Student: How does an antibody grip a site crowded with positive charge?

Tutor: That is the problem on this DUF2188 domain-containing protein from Mycoplasmatota. Lysines and arginines lie among hydrophobic side chains, and burying a charge without a partner is costly. Structures and outcomes here are all computed, with nothing measured in a lab.

Student: The target is: MAEKEKVLEVKDKEAKELAAVWHVSQHPDGWKVIRQGGVKAIKTFDTQKEAIEYAKQLAKNNEGRYLIHSQKGKIRAGQSFKDK

The starting antibody Fv is: VH: EVQLVQSGAEVKKPGSSVKVSCKASGGTFRDFVYSWVRQAPGQGLEWMGAIALLLDYYNYAQKFQGRVTITADESTSTAYMELSSLRSEDTAVYYCAREAILKEDPAYWGQGTLVTVSS VL: NFMLTQPHSVSESPGKTVTISCTRSSGRIENYVVQWYQQRPGSAPTTVIYEDGNRSSGVPDRFSGSIDSSSNSASLTISGLKTEDEADYYCQSYDSSSFAMIFGGGTKLTVL

Modelled complex:
Amino acid sequence: MAEKEKVLEVKDKEAKELAAVWHVSQHPDGWKVIRQGGVKAIKTFDTQKEAIEYAKQLAKNNEGRYLIHSQKGKIRAGQSFKDK
Amino acid sequence: EVQLVQSGAEVKKPGSSVKVSCKASGGTFRDFVYSWVRQAPGQGLEWMGAIALLLDYYNYAQKFQGRVTITADESTSTAYMELSSLRSEDTAVYYCAREAILKEDPAYWGQGTLVTVSS
Amino acid sequence: NFMLTQPHSVSESPGKTVTISCTRSSGRIENYVVQWYQQRPGSAPTTVIYEDGNRSSGVPDRFSGSIDSSSNSASLTISGLKTEDEADYYCQSYDSSSFAMIFGGGTKLTVL
């Protein structure tokens, strides 16, 4: 039932079309990747390198982009695959 | 400890090409972004492009697309920038700059390479 | 794509405080990292402030960086101004799609 409610919540957000944009940022126990407009991290990692590779693959596979955040949560770099 | 040492000044004719090198020391070469930034006499800083081997990434400013090629040789820890079809407006000091990907450190700059384009 | 706007020049007397502004034309400045570079005549740039407010090694604590969300700007503040602080100062930030270093136009600081 919680999974069905979560799926319906994601469906409501998809009515506005979540951007193919992923954010790599610091997490208390490591690093996280979260989709722009999402409410929870889709995956966490022990190292920044791992998180970057995961976000890069998601962005590449979806012709989107990923953004790298500083320890203060600010964007400091990004890569786009929209227009090769 | 951290050093970016660039190749020497060059005098070029219009229509030719120049290739500037930037040898890096300190840290693991592939873990950094190497940007090329130029400065025409009396002008500001202008980003030309960058390479990051860790990310399989390279990108060029639209102004230089088609004329600039940025490469790197990991075995010699050296980044390169080649600018073709030179014109007098390309007379500038060309800098390399290194930024860390995996930690928050200041950028480090090479000493600059003066390229003079004259007939 | 965006622009960073700096005053062309500023001047102030030794011992006083100067603030150099850097206004971002689009996107919220508080969402992007801001760096500051010092360039003395005939020399390469050096980083004085990275990640908004962190001083590079060897930079005196009279240099500080700050962000003002209400004006969408960053500032470099130099207190206790010294003649050795005469230089060009550039702010720099990023867009959301590349590793491009986007520079402000630069500010010539004169200490009179």

Tutor: Numbering is sequential along each chain. We label binder residues heavy or light; the others are the target's. Each variant is compared with the parent sequence, the best so far.

Student: Heavy Asp56 forms a salt bridge with Lys56, and light Asp95 grazes Ile75. What do heavy D56G and light D95G do?

Tutor: That variant ranks far lower, with no reliable pose to interpret. Lost charge pairing or floppier loops could be responsible.

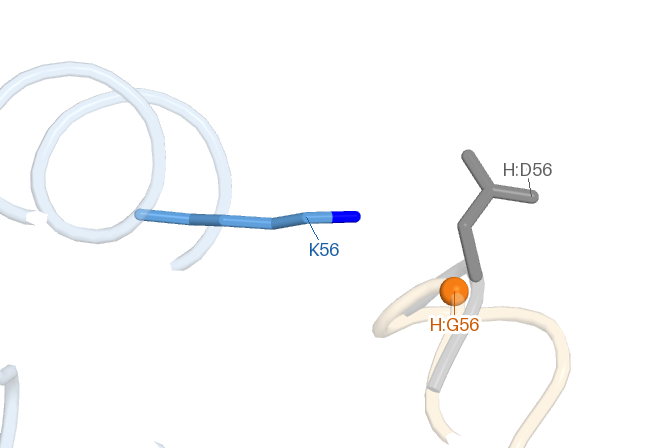
Heavy D56G beside Lys56, with the old side chain gray, the new orange and target residues blue. Only one of the repeated predictions is pictured each time, with dashes for its possible hydrogen bonds; the text follows the consensus of the predictions, so the two can differ.

Student: Light Ser97 pairs its backbone with that of Ser80. What about light S97Y?

Tutor: It is a better predicted binder and becomes the parent sequence. The ring lies against Arg65, which may help in this setting.

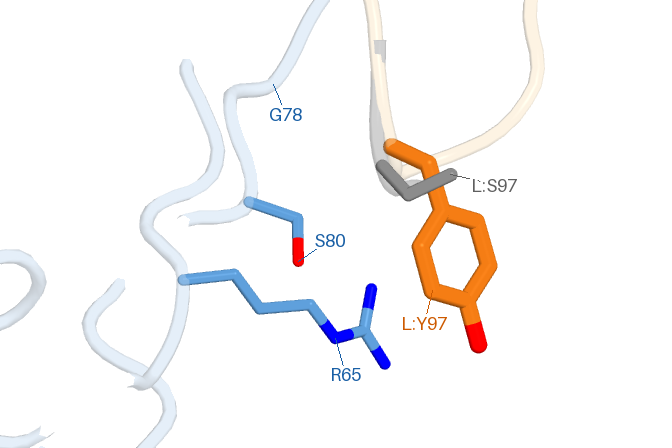
Light S97Y with Arg65, Gly78 and Ser80.

Student: And light S96Y with light Y97E? Both old residues contact Arg65, and the serine also touches Leu67.

Tutor: Together they are expected to hurt. The pose shifts, neither new residue holds a steady contact, and light Tyr94 leaves Arg76. Perhaps tyrosine is too bulky for the serine's place.

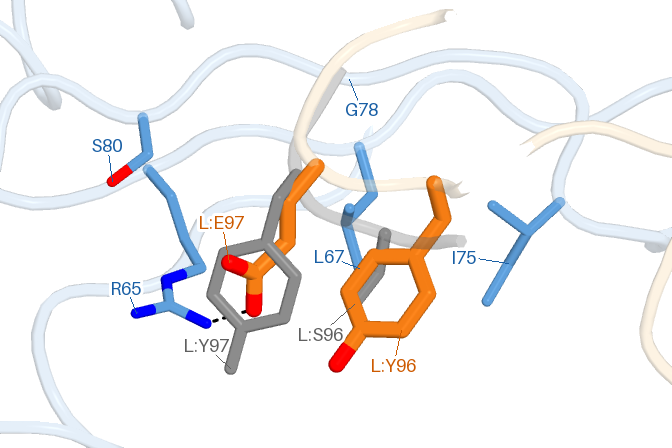
Light S96Y and Y97E near Arg65, Leu67 and Ser80.

Student: Heavy Glu104 touches Ser70 and Gln71, while light Tyr97 rests on Arg65. How about heavy E104D with light Y97N?

Tutor: This ranks higher, and both swaps carry forward. The aspartate keeps those contacts and adds a salt bridge to Arg76, while the asparagine hydrogen-bonds to Arg65.

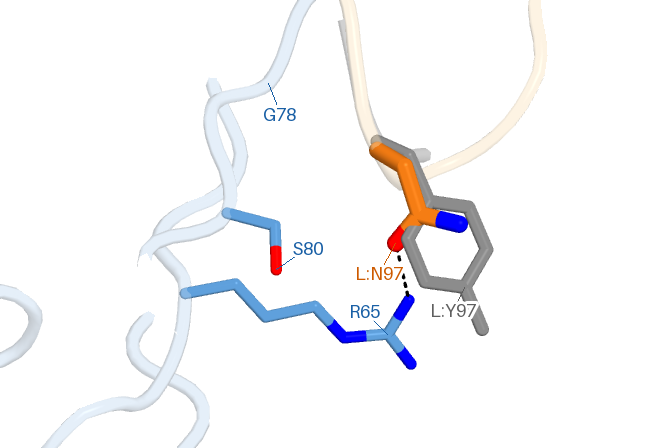
Light Y97N with Arg65, Gly78 and Ser80.

Student: Suppose light N97S replaces that partner of Arg65?

Tutor: The ranking is about level, so asparagine stays. Serine regains the Ser80 backbone bond. This variant differs from the start only by heavy E104D, which points to that swap as useful, probably because the shorter acid meets Arg76 better.

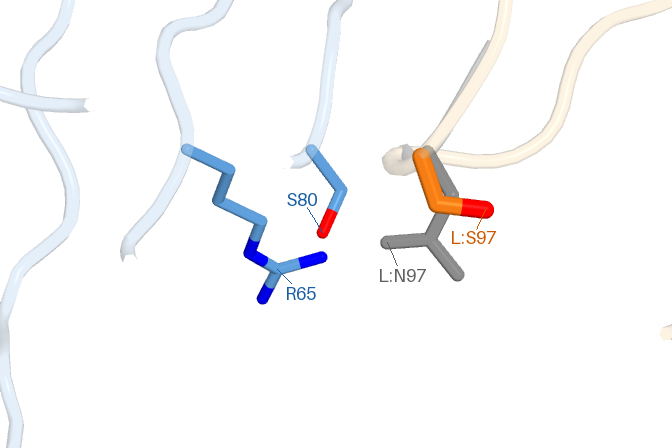
Light N97S with Arg65 and Ser80.

Student: The backbone of heavy Leu55 bonds to Lys56, and light Asp52 pairs with Lys74. What of heavy L55Q with light D52Y?

Tutor: They are predicted to bind much more weakly. In a shifted pose, glutamine meets Leu67 and Gly78, and tyrosine meets Lys72. Losing a hydrophobic side chain, an acid or both may explain it.

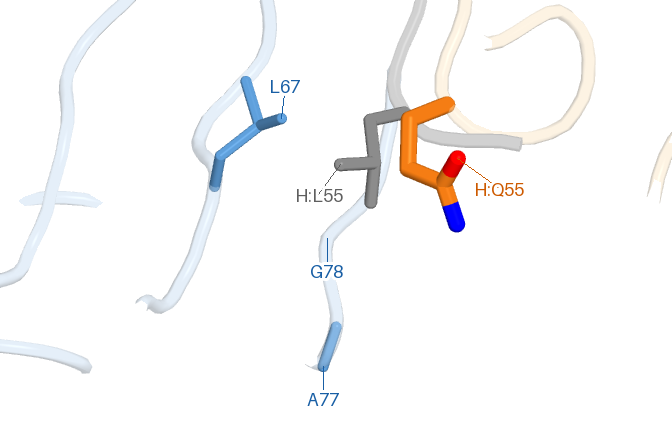
Heavy L55Q near Leu67, Ala77 and Gly78, with the old binder overlaid on the new pose.

Student: Take heavy Y57A, heavy Y58L and light G53S. Of the old residues, only heavy Tyr57 has a steady contact, with Gln79.

Tutor: The trio is expected to help and is kept. Alanine still touches Gln79, leucine brushes it, and serine hydrogen-bonds to Lys72. Heavy Leu55 also gains Ile68, so its loop may settle better, but no single swap can take the credit.

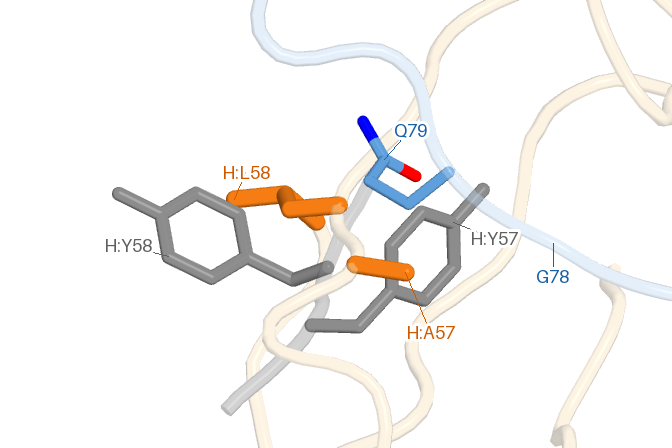
Heavy Y57A and Y58L beside Gly78 and Gln79.

Student: Heavy Leu55 now sits against Tyr66 and Ile68, and heavy Leu102 against Gln48 and Lys49. What happens with heavy L55Y and L102Y?

Tutor: The result is a far poorer predicted binder. The first tyrosine adds Gln79 and the second reaches Ile52 and Glu53, but heavy Asp31 loses its salt bridge to Lys49. The rings may be too large for these spots.

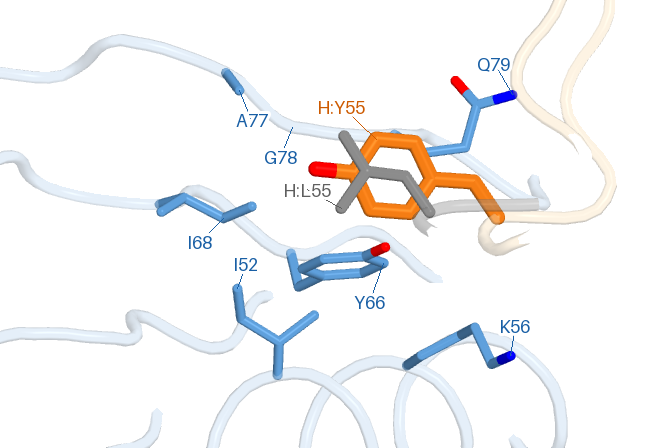
Heavy L55Y among Tyr66, Ile68 and Gln79.

Student: What about heavy L102T with light S53Q and Y94Q? The leucine touches Gln48 and Lys49, the serine Lys72, and the tyrosine Arg76.

Tutor: That ranks lower. Threonine keeps only Gln48, and light Gln53 lacks the Lys72 hydrogen bond, though light Gln94 still meets Arg76. Either loss could contribute.

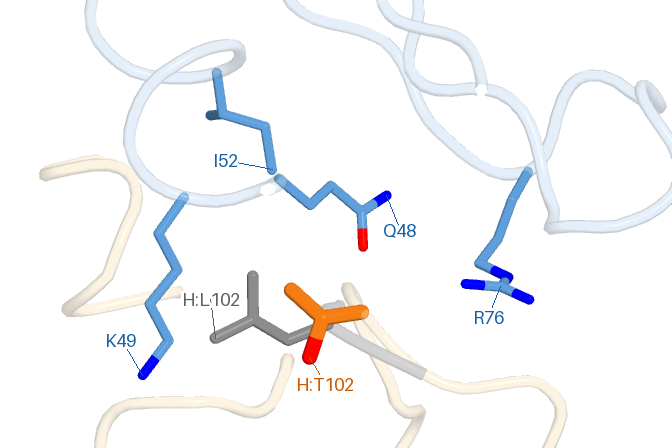
Heavy L102T near Gln48, Lys49 and Ile52.

Student: Light Met101 has no steady contact. How does light M101R fare?

Tutor: It is predicted to bind more tightly and joins the parent sequence. Arginine hydrogen-bonds to the backbone of Arg76, and nearby contacts rearrange. Its reach to a backbone oxygen apparently outweighs repulsion from this positive site.

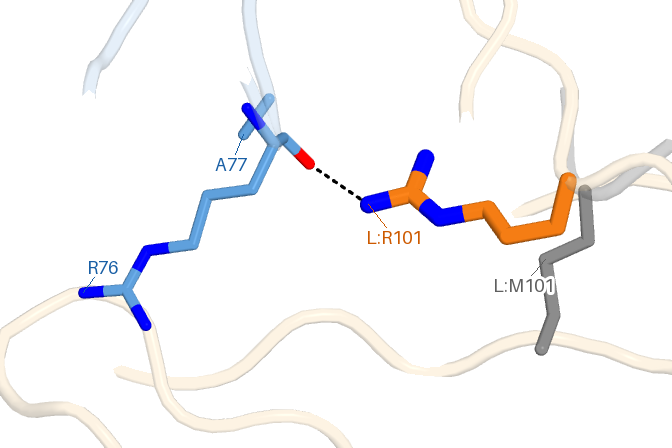
Light M101R beside Arg76 and Ala77.

Student: Light Phe99 covers Arg65, Gly78, Gln79 and Ser80. And light F99I?

Tutor: There is little predicted change, so phenylalanine stays. Isoleucine retains Gly78 and Gln79, and a hydrogen bond from light Asn97 to Arg65 may compensate for the rest.

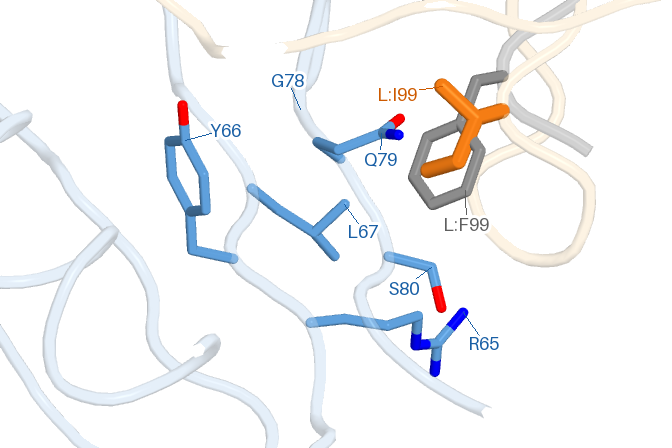
Light F99I with Arg65, Gly78, Gln79 and Ser80.

Student: Heavy Ile101 bonds through its backbone to Gln48 and Arg76, and light Tyr94 lies along Ile75 to Gly78. What about heavy I101W with light Y94N?

Tutor: The pair ranks far lower. Tryptophan reaches Ile52 and Ile68, while asparagine bonds to the Arg76 backbone without the tyrosine's broad packing. Crowding by one ring or loss of the other could be the cause.

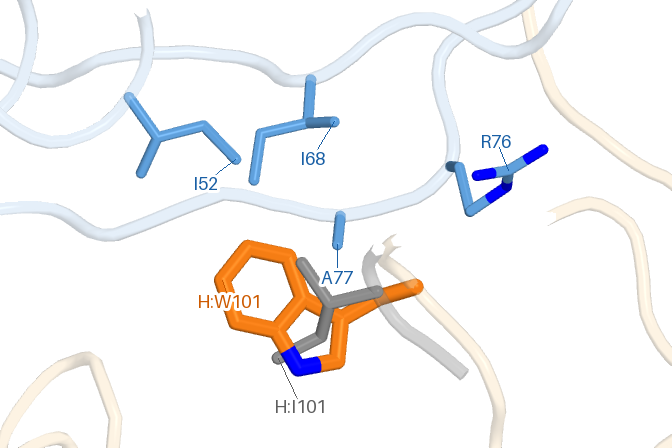
Heavy I101W among Ile52, Ile68 and Arg76.

Student: And heavy I101Q alone, at that same isoleucine?

Tutor: It is expected to hurt. Its backbone bond to Arg76 survives, but the one to Gln48 goes, as does the bond from light Arg101 to Arg76. Isoleucine's compact, nonpolar shape may help seat the loop.

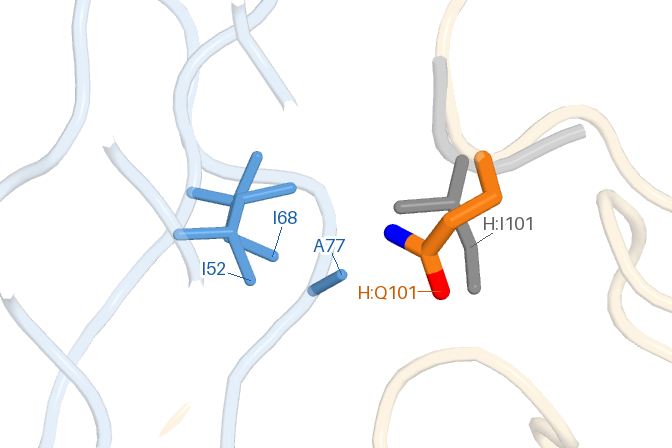
Heavy I101Q near Ile52, Ile68 and Ala77.

Student: Light Asn31 pairs backbones with Ile75, and light Asn97 now only skims Arg65. What do light N31K and N97W do?

Tutor: They rank about the same and are not kept. Lysine preserves the pairing, presumably because it needs only backbone. Tryptophan leans on Arg65, with no net gain evident.

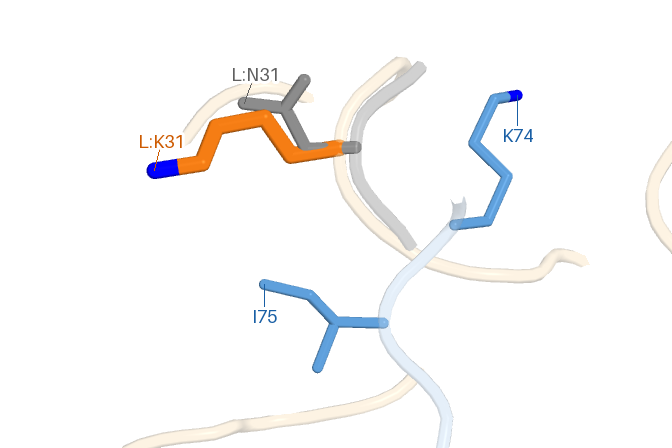
Light N31K beside Lys74 and Ile75.

Student: What if light F99N removes the ring lying over Arg65 and Gly78 to Ser80?

Tutor: Predicted binding holds roughly steady, and the parent sequence stands. Asparagine bonds to the Gly78 backbone and light Asn97 to Arg65, so polar contacts seem able to replace that packing.

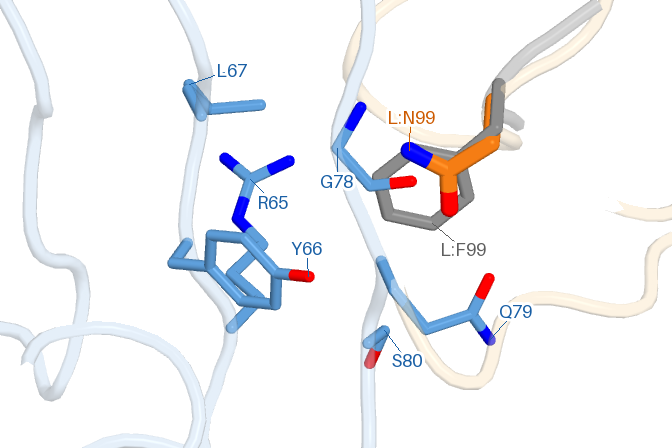
Light F99N with Arg65, Gly78, Gln79 and Ser80.

Student: Heavy Lys103 uses its backbone to bond to Arg76. How about heavy K103H?

Tutor: The ranking hardly moves, so lysine remains. Histidine makes the same bond, suggesting that the side chain matters little.

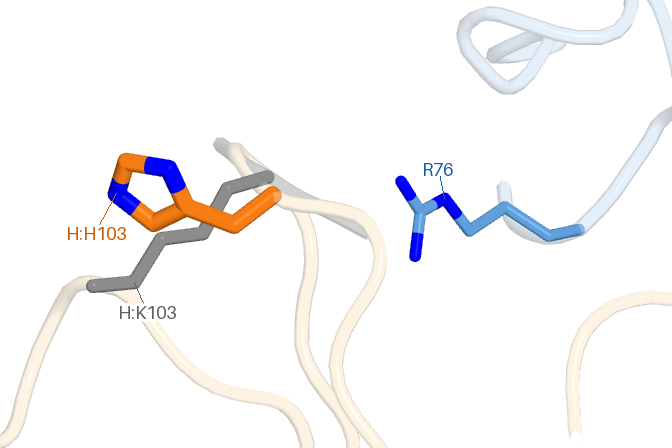
Heavy K103H beside Arg76.

Student: Heavy Ala57 rests on Gln79, which heavy Asn59 just brushes. What of heavy A57Q with N59S?

Tutor: That is a poorer predicted binder. Glutamine still touches Gln79 and serine hydrogen-bonds to it, so the contacts don't explain the drop.

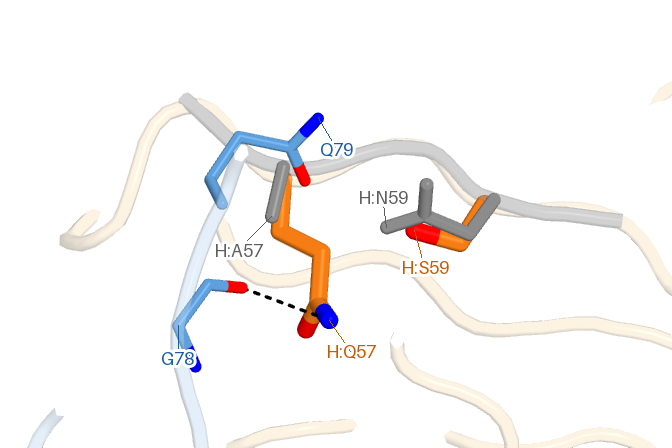
Heavy A57Q and N59S near Gly78 and Gln79.

Student: Which design ranks highest overall?

Tutor: The one carrying heavy Y57A, Y58L and E104D with light G53S, S97N and M101R. It ranks far above the start, with a confidently predicted interface.

Its sequence is: VH: EVQLVQSGAEVKKPGSSVKVSCKASGGTFRDFVYSWVRQAPGQGLEWMGAIALLLDALNYAQKFQGRVTITADESTSTAYMELSSLRSEDTAVYYCAREAILKDDPAYWGQGTLVTVSS VL: NFMLTQPHSVSESPGKTVTISCTRSSGRIENYVVQWYQQRPGSAPTTVIYEDSNRSSGVPDRFSGSIDSSSNSASLTISGLKTEDEADYYCQSYDSNSFARIFGGGTKLTVL

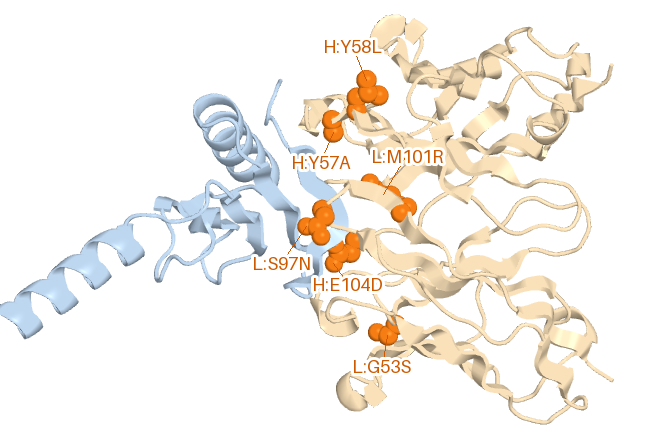
The whole complex, target pale blue and binder pale orange, with side chains that differ from the start as orange spheres.

Student: So what does this target want from a binder?

Tutor: The predictions favor acids placed against its positive charges: heavy Asp104 at Arg76 and, on less direct evidence, heavy Asp56 at Lys56 and Lys60, heavy Asp31 at Lys49, and light Asp52 at Lys74. They also favor hydrogen bonds to the exposed strand backbone, with light Asn31 and Val33 pairing with Ile75 and the long light Arg101 reaching Arg76.

For packing, they prefer medium-sized hydrophobic side chains at heavy 55, 101 and 102 and tyrosine at light 94, with small residues at heavy 57 and light 53 and 96. Of these, only heavy 101 is varied alone. Light 31 and 99 and heavy 103 appear tolerant, and light 97 accepts several uncharged residues.

The predictions argue against removing the paired acids, or putting large rings or polar side chains in place of those heavy-chain leucines and isoleucine.